Designing a nanobody against the toxin YafO

Our target was YafO, the toxin of a type II toxin-antitoxin system from Pseudomonadaceae.

Target sequence: MPSVKVSDLFKEVSDWYAFYTVFHDYKLFGDLPDFFGRDEPLDLADMRHIHLARTAKIQARWSREKRQFNRTTPIGEPENDYWLIYAYDDVAEEYLLLTITGPDAHNRKEWGSYLRTILAEIVEPWILGRWTYPDID

Starting nanobody, 118 residues: QVQLQESGGGLVQAGGSLRLSCAASAADSLILSMGWYRQAPGKERAAAAAAFIGGRTYAADSVKGRFTISRDNAKNTVYLQMNSLKPEDTAVYYCAASTLSDFDTKYWGQGTQVTVSS

This is the structural model for those sequences.
Amino acid sequence: MPSVKVSDLFKEVSDWYAFYTVFHDYKLFGDLPDFFGRDEPLDLADMRHIHLARTAKIQARWSREKRQFNRTTPIGEPENDYWLIYAYDDVAEEYLLLTITGPDAHNRKEWGSYLRTILAEIVEPWILGRWTYPDID
Amino acid sequence: QVQLQESGGGLVQAGGSLRLSCAASAADSLILSMGWYRQAPGKERAAAAAAFIGGRTYAADSVKGRFTISRDNAKNTVYLQMNSLKPEDTAVYYCAASTLSDFDTKYWGQGTQVTVSS
């Protein structure tokens, strides 16, 4: 059974535990919340992202979507464009919560350097086993 | 924006019980967590109990077993059942919440006084 860990960076999100509990139950038990959208790889090694329904209106629209893949925030609404960023180590069977990007999460000029830094300084050393994170629950 | 309305505070004798309520008016966003902080005279505000959207809860060691938090997500309301009250529970109790749209911002209620007489 995979485990879910939280990076020190993610603990800087003031309500990180709320995101952890929902993400944990989603990945381990398939409990998809209405505010989680498209869940896909970033083009950055083991890093992945989940679209977030920032407003209740977006969440209501997503609750009526049959496929999670269609739960996206259009590029024309950058103020609502937020992603939950995580990584998955398929050998260790371990998820690591990293950060939330937004607004305008699709904007590579704004967020790309930040995400590449997270890959180099957090994800790659973690994949290589240079450090581990404690269980949350 | 989120507004929080607390109710249920008051004066009670040691060993007694109170039930606090806090309703959130977060019509445009999902409430991720709701909970209670308390501030005794001369002390810093400290977390007492919290209820998270996934169903998990937290209680500080000083209140564990005596305080029970519950949450009605449909009403955006959290309840704190306080049993076996002690004089050291005397404090202003503040409801707090975070939302998905403002997850880095904690919203606070006005506070409700709980006074436990010996």
């Amino acid at each position: 059974m995979p485990s879910v860990k939280v990076s020190d960076l993610f603990k800087e999100v003031s309500d990180w535990y709320a995101f952890y509990t929902v993400f944990h139950d989603y990945k381990l038990f398939g409990d998809l919340p209405d505010f989680f959208g498209r869940d896909e790889p970033l083009d950055l090694a083991d890093m992945r992202h989940i679209h977030l329904a920032r407003t209740a209106k977006i969440q209501a629209r997503w609750s009526r979507e049959k496929r999670q893949f269609n739960r996206t925030t259009p590029i024309g609404e950058p103020e609502n464009d937020y992603w939950l960023i995580y990584a998955y180590d398929d050998v260790a069977e371990e998820y690591l919560l990293l950060t939330i990007t937004g607004p305008d999460a699709h904007n590579r000029k704004e967020w790309g350097s930040y995400l590449r830094t997270i890959l180099a300084e957090i994800v790659e050393p973690w994949i290589l086993g240079r450090w581990t994170y404690p269980d949350i629950d | 924006q989120v507004q929080l309305q607390e109710s249920g505070g008051g004066l009670v004798q040691a060993g007694g019980s109170l039930r606090l309520s806090c309703a959130a008016s977060a019509a445009d966003s999902l409430i991720l967590s709701m909970g209670w902080y308390r501030q005794a005279p001369g002390k810093e505000r400290a977390a007492a109990a919290a209820a998270f959207i996934g169903g998990r809860t937290y209680a500080a060691d000083s209140v564990k077993g005596r305080f029970t938090i519950s949450r009605d997500n449909a009403k955006n309301t959290v309840y704190l059942q306080m049993n076996s009250l002690k004089p050291e529970d005397t404090a202003v109790y503040y409801c707090a919440a975070s939302t998905l749209s403002d997850f880095d911002t904690k919203y606070w209620g006005q506070g409700t006084q709980v006074t436990v007489s010996s």

The site on YafO took in a helical stretch from Tyr17 to Asp25, the neighboring loop residues Ser14, Asp15 and Phe35, and a segment from Ala53 to Gln59. All three of the nanobody's binding loops, its CDRs, reached this surface. Numbering is sequential along each chain and follows no antibody scheme.

Every structure and binding outcome here was predicted by computer, and none was measured. Each design was compared with the best one up to that point, which we will call the parent sequence. All mutations were in the nanobody.

Design 1. Asp104Gly, in CDR3, ranked lower than the parent sequence. The aspartate had only grazed the target's Glu12, Val13 and Ser14, yet with glycine the complex could not be modelled with confidence. Such light contacts did not explain the result, though glycine may have loosened the loop.

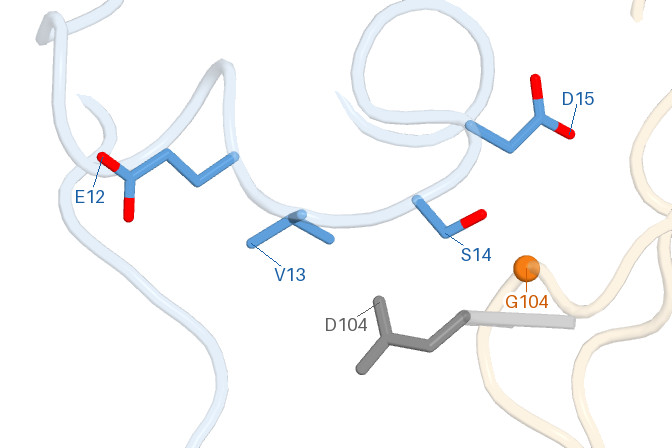
Asp104Gly beside target residues Glu12 to Asp15, with the old side chain gray, the new one orange and the target's residues blue. Each close-up shows one of several predicted models, with close polar atoms joined by dashes; some don't hold up in repeat predictions, and the text doesn't count them.

Design 2. Phe52Tyr and Gly54Ser in CDR2, with Phe103Leu in CDR3, ranked far higher and became the parent sequence. Tyr52 rested against the target's Tyr17 and Ala18, as phenylalanine had. Where glycine had merely brushed the helix, Ser54 nestled against Thr21 and hydrogen-bonded to it. Leu103 gave up phenylalanine's contacts with Val13, Tyr82 and Ile100, kept Phe19 and a backbone hydrogen bond to Ser14, and reached Arg54. That target arginine also gained a hydrogen bond from the backbone of the nanobody's Leu100, while losing its packing with Ser101. No single mutation could be given the credit.

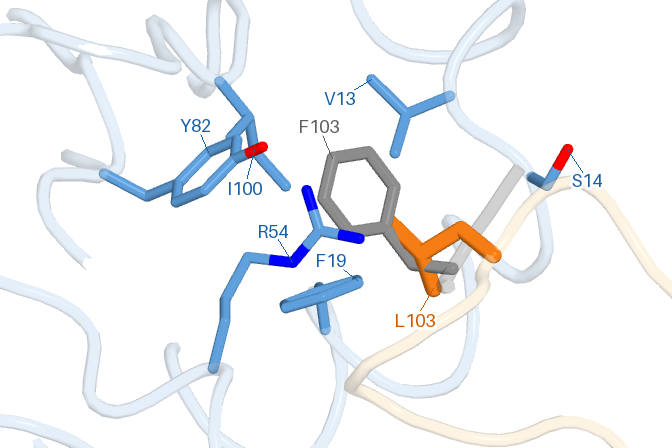
Phe103Leu among the target's Val13, Ser14, Phe19, Arg54, Tyr82 and Ile100.

Design 3. With Lys106Gln, in CDR3, the design ranked higher, and we carried it forward. Neither residue touched the target steadily, but the nanobody's Asp104 gained a hydrogen bond to the target's Ser14. Removing a nearby positive charge may have freed the aspartate to make it.

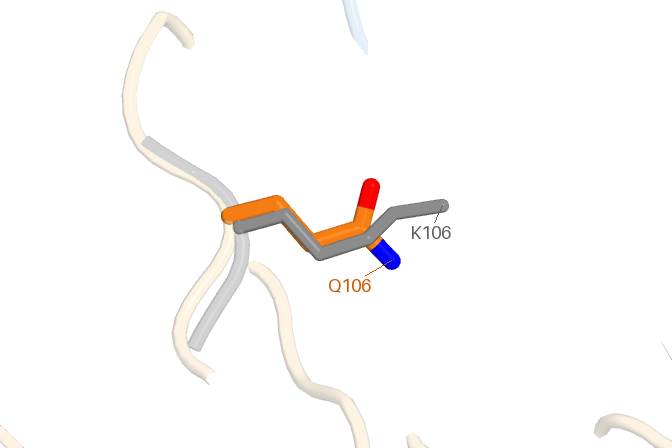
Lys106Gln, with no target residue close enough to be drawn.

Design 4. Ser101Ala, also in CDR3, ranked far lower. The serine's main chain had bonded to the main chain of the target's Arg54. Alanine still made a backbone hydrogen bond to that residue and also leaned against it, while the nanobody's Ile53 picked up the target's Phe35. These contacts did not account for the drop. Perhaps the serine hydroxyl had helped shape the loop.

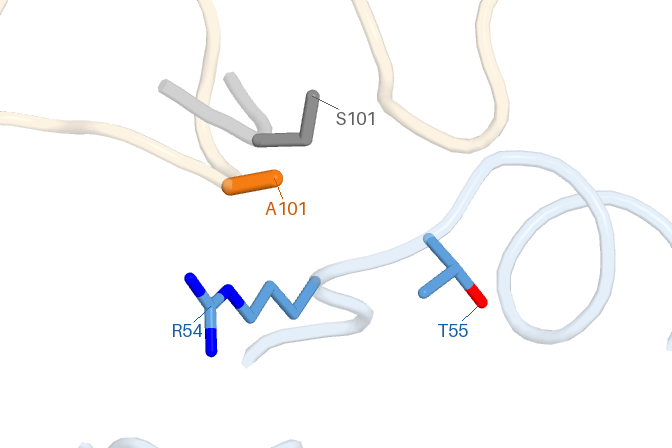
Ser101Ala next to the target's Arg54 and Thr55.

Design 5. In CDR1, Ser29His ranked lower than the parent sequence. Serine had hydrogen-bonded to the target's Gln59, whereas histidine found no lasting partner, and the bond from the nanobody's Asp104 to Ser14 disappeared too. The bulkier ring probably could not reproduce the geometry of a short hydroxyl side chain.

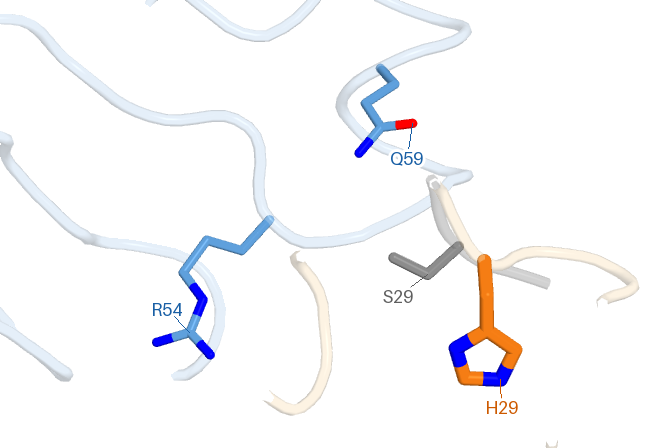
Ser29His near the target's Arg54 and Gln59.

Design 6. Asp104Thr ranked far lower. Threonine lost the aspartate's hydrogen bond to the target's Ser14. Elsewhere in CDR3, Leu100 lost its backbone bond to the target's Arg54, and Leu103 traded Arg54 for Ile100. Since glycine had also ranked lower here, the aspartate seemed to help position the whole loop.

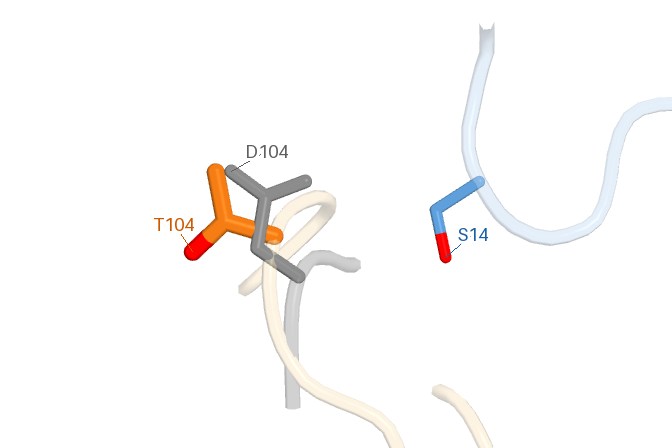
Asp104Thr beside the target's Ser14.

Design 7. The combination of Leu30Gly, Ser54Gly and Leu103Phe ranked far lower. In CDR1, Gly30 lost leucine's hold on the target's Phe35 and Gln59, and neighboring Leu32 slipped off Phe35, though it gained Ala18. Gly54 gave up the bond to Thr21. Phe103 returned to Val13, Tyr82 and Ile100 and left Arg54, which also lost its bond to the nanobody's Leu100. Several anchors had gone at once, so their separate costs remained unknown.

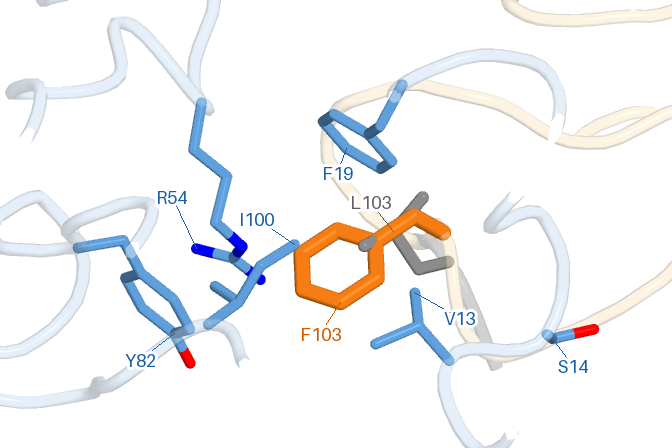
Leu103Phe with the target's Val13, Ser14, Phe19, Arg54, Tyr82 and Ile100.

Design 8. Ser98Ile, in CDR3, ranked higher and gave us a new parent sequence. Serine had hydrogen-bonded to the target's Asp15, and isoleucine lay against that residue instead. The nanobody's Ile53 also gained contact with Phe35. Covering a carboxylate with a nonpolar group can be costly, but Asp15 still had a polar partner in the nanobody's Ser33, so filling the space may have been worth more than a second bond.

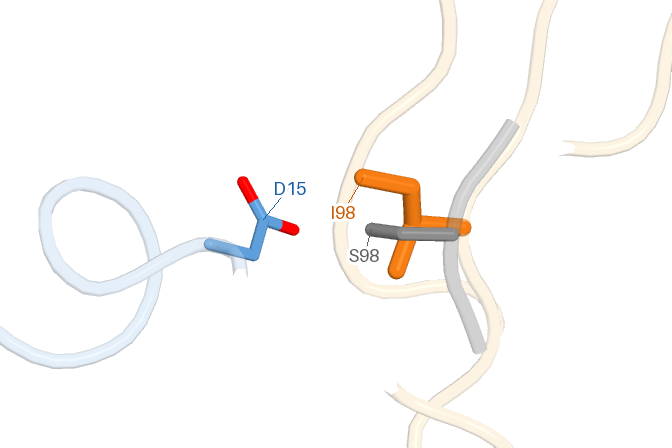
Ser98Ile beside the target's Asp15.

Design 9. Arg56Gln, in CDR2, left the design ranking lower. Arginine had stretched along the target's Thr21, hydrogen-bonded to His24 and formed a salt bridge with Asp25. Glutamine, shorter and neutral, only rested against Tyr17 and Thr21. This acidic part of the helix appeared to favor a long, positively charged partner.

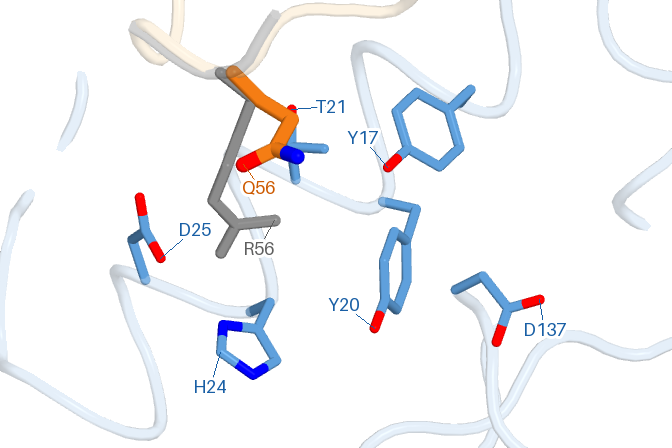
Arg56Gln with the target's Tyr17, Thr21, His24, Asp25 and nearby residues.

Design 10. Tyr52Arg ranked far lower than the parent sequence. The tyrosine ring had sat against the target's Tyr17 and Ala18, and with arginine no reliable binding arrangement emerged. That largely nonpolar patch, which had accommodated both phenylalanine and tyrosine, probably suited a flat ring better than a flexible, charged chain.

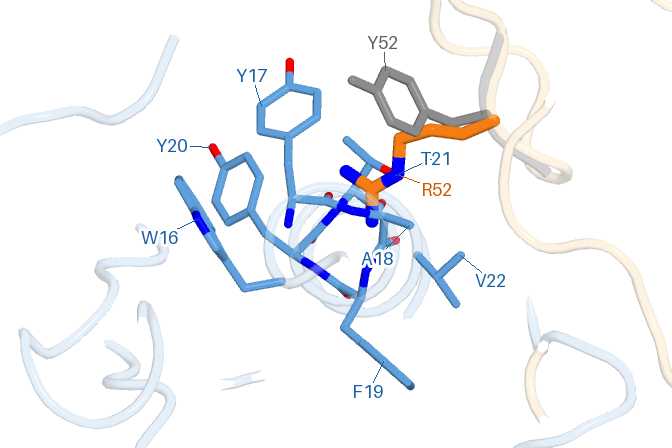
Tyr52Arg, laid onto the parent's pose, alongside target residues Trp16 to Val22.

Design 11. Together, Asp28Tyr, Ser54Asn and Ser101Tyr ranked far lower. In the parent, Asp28 had skimmed the target's Ala56 and Gln59, Ser54 had bonded to Thr21, and Ser101 had paired main chains with Arg54. The variant's placement was too uncertain for us to read new contacts. All three side chains had grown, so crowding was plausible, but we could not locate it.

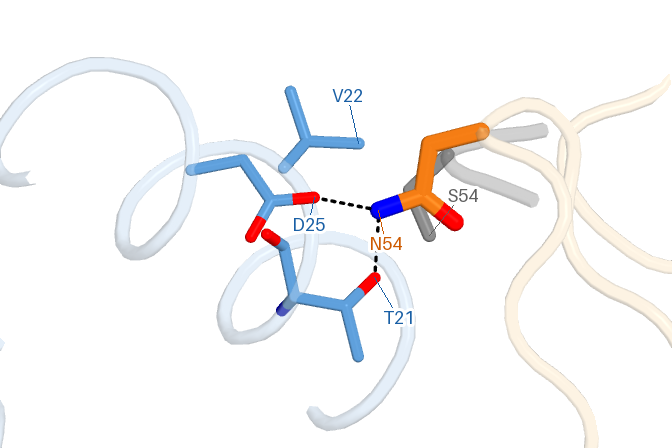
Ser54Asn near the target's Thr21, Val22 and Asp25.

Design 12. Leu30Ile ranked about the same, and the parent sequence stayed. Like leucine, isoleucine pressed against the target's Phe35 and Gln59 and made a backbone hydrogen bond to Gln59, although the nanobody's Ile53 lost touch with Phe35. Either branched hydrophobic shape seemed to serve here.

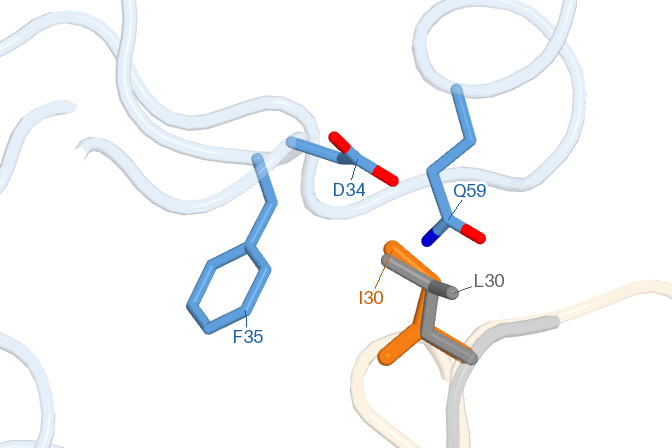
Leu30Ile with the target's Asp34, Phe35 and Gln59.

Design 13. A design carrying Ser54His, Arg56Pro and Ile98Asn ranked far lower. It replaced the parent's partners for the target's Thr21, His24, Asp25 and Asp15, and yielded no trustworthy model of the complex. Proline could not have supplied the salt bridge and may have distorted CDR2, but its effect could not be separated from the other two.

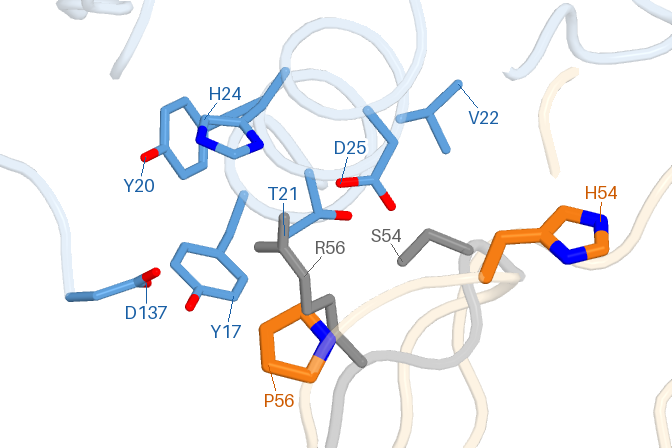
Arg56Pro and Ser54His with the target's Thr21, Val22, His24, Asp25 and nearby residues.

Design 14. On its own, Ser54Asn ranked lower. Serine had engaged only the target's Thr21, while asparagine hydrogen-bonded to its side chain and backbone, bonded to Asp25 and touched Val22. The richer contacts did not explain the ranking, although burying a larger amide might have carried a cost. This complex was still modelled, so Ser54Asn alone had not caused the loss of a dependable pose in design 11.

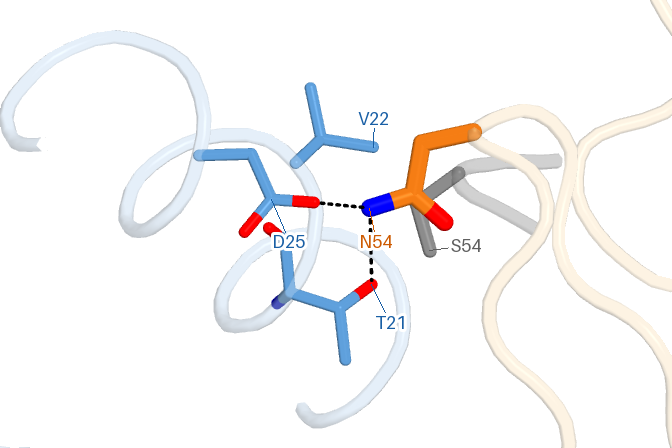
Ser54Asn against the target's Thr21, Val22 and Asp25.

Design 15. Leu32Ile, in CDR1, ranked lower than the parent sequence. Leucine had touched the target's Asp15, Ala18, Phe19 and Phe35, and isoleucine kept all but Asp15. Branching closer to the backbone apparently fitted this enclosed spot less well than it had fitted position 30.

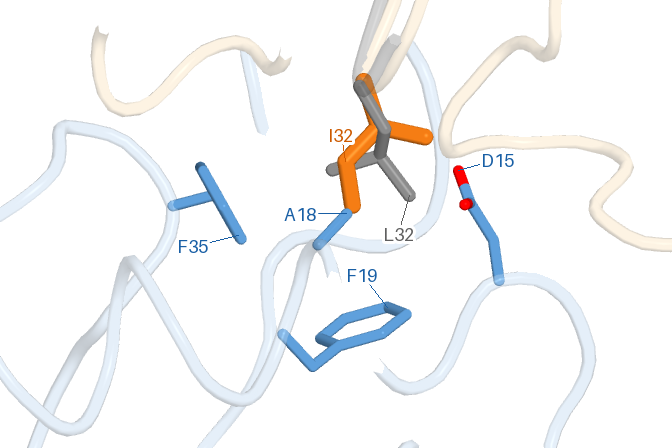
Leu32Ile among the target's Asp15, Ala18, Phe19 and Phe35.

The best overall was design 8, which carried Phe52Tyr, Gly54Ser, Ser98Ile, Phe103Leu and Lys106Gln. It ranked far higher than the starting nanobody, and its interface was predicted with confidence.

Final sequence: QVQLQESGGGLVQAGGSLRLSCAASAADSLILSMGWYRQAPGKERAAAAAAYISGRTYAADSVKGRFTISRDNAKNTVYLQMNSLKPEDTAVYYCAAITLSDLDTQYWGQGTQVTVSS

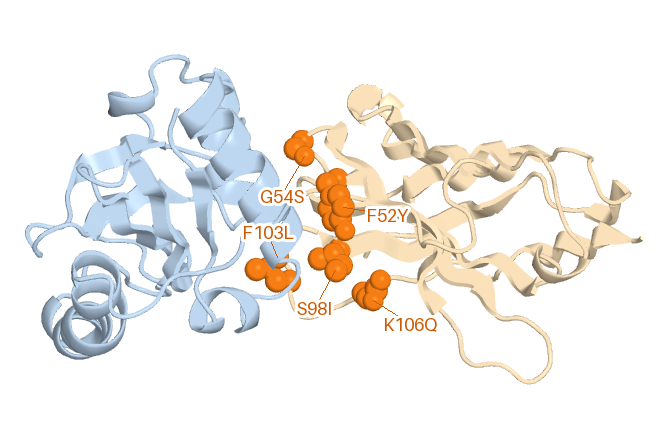
The whole final complex, with the target pale blue, the nanobody pale orange and the side chains that differ from the start as orange spheres.

So what did YafO want from a binder? The predictions favored hydrophobic cover for its Phe19 and Phe35, supplied by the nanobody's leucines at 32, 100 and 103, with leucine or isoleucine at 30. Along the target helix, they favored an aromatic ring at binder position 52 against Tyr17 and Ala18, a small serine at 54 for Thr21, and arginine at 56 for His24 and Asp25. Around that core, the best design used Ser29 for the target's Gln59, Ser33 and Ile98 for Asp15, Ser101 beside Arg54, and Asp104 for Ser14, with glutamine preferred to lysine at 106.

The predictions argued against putting arginine in place of the ring at 52, removing the charge at 56 or 104, enlarging the serines at 29 and 54, and even modest swaps such as isoleucine at 32 or alanine at 101. Extra hydrogen bonds alone did not guarantee better predicted binding.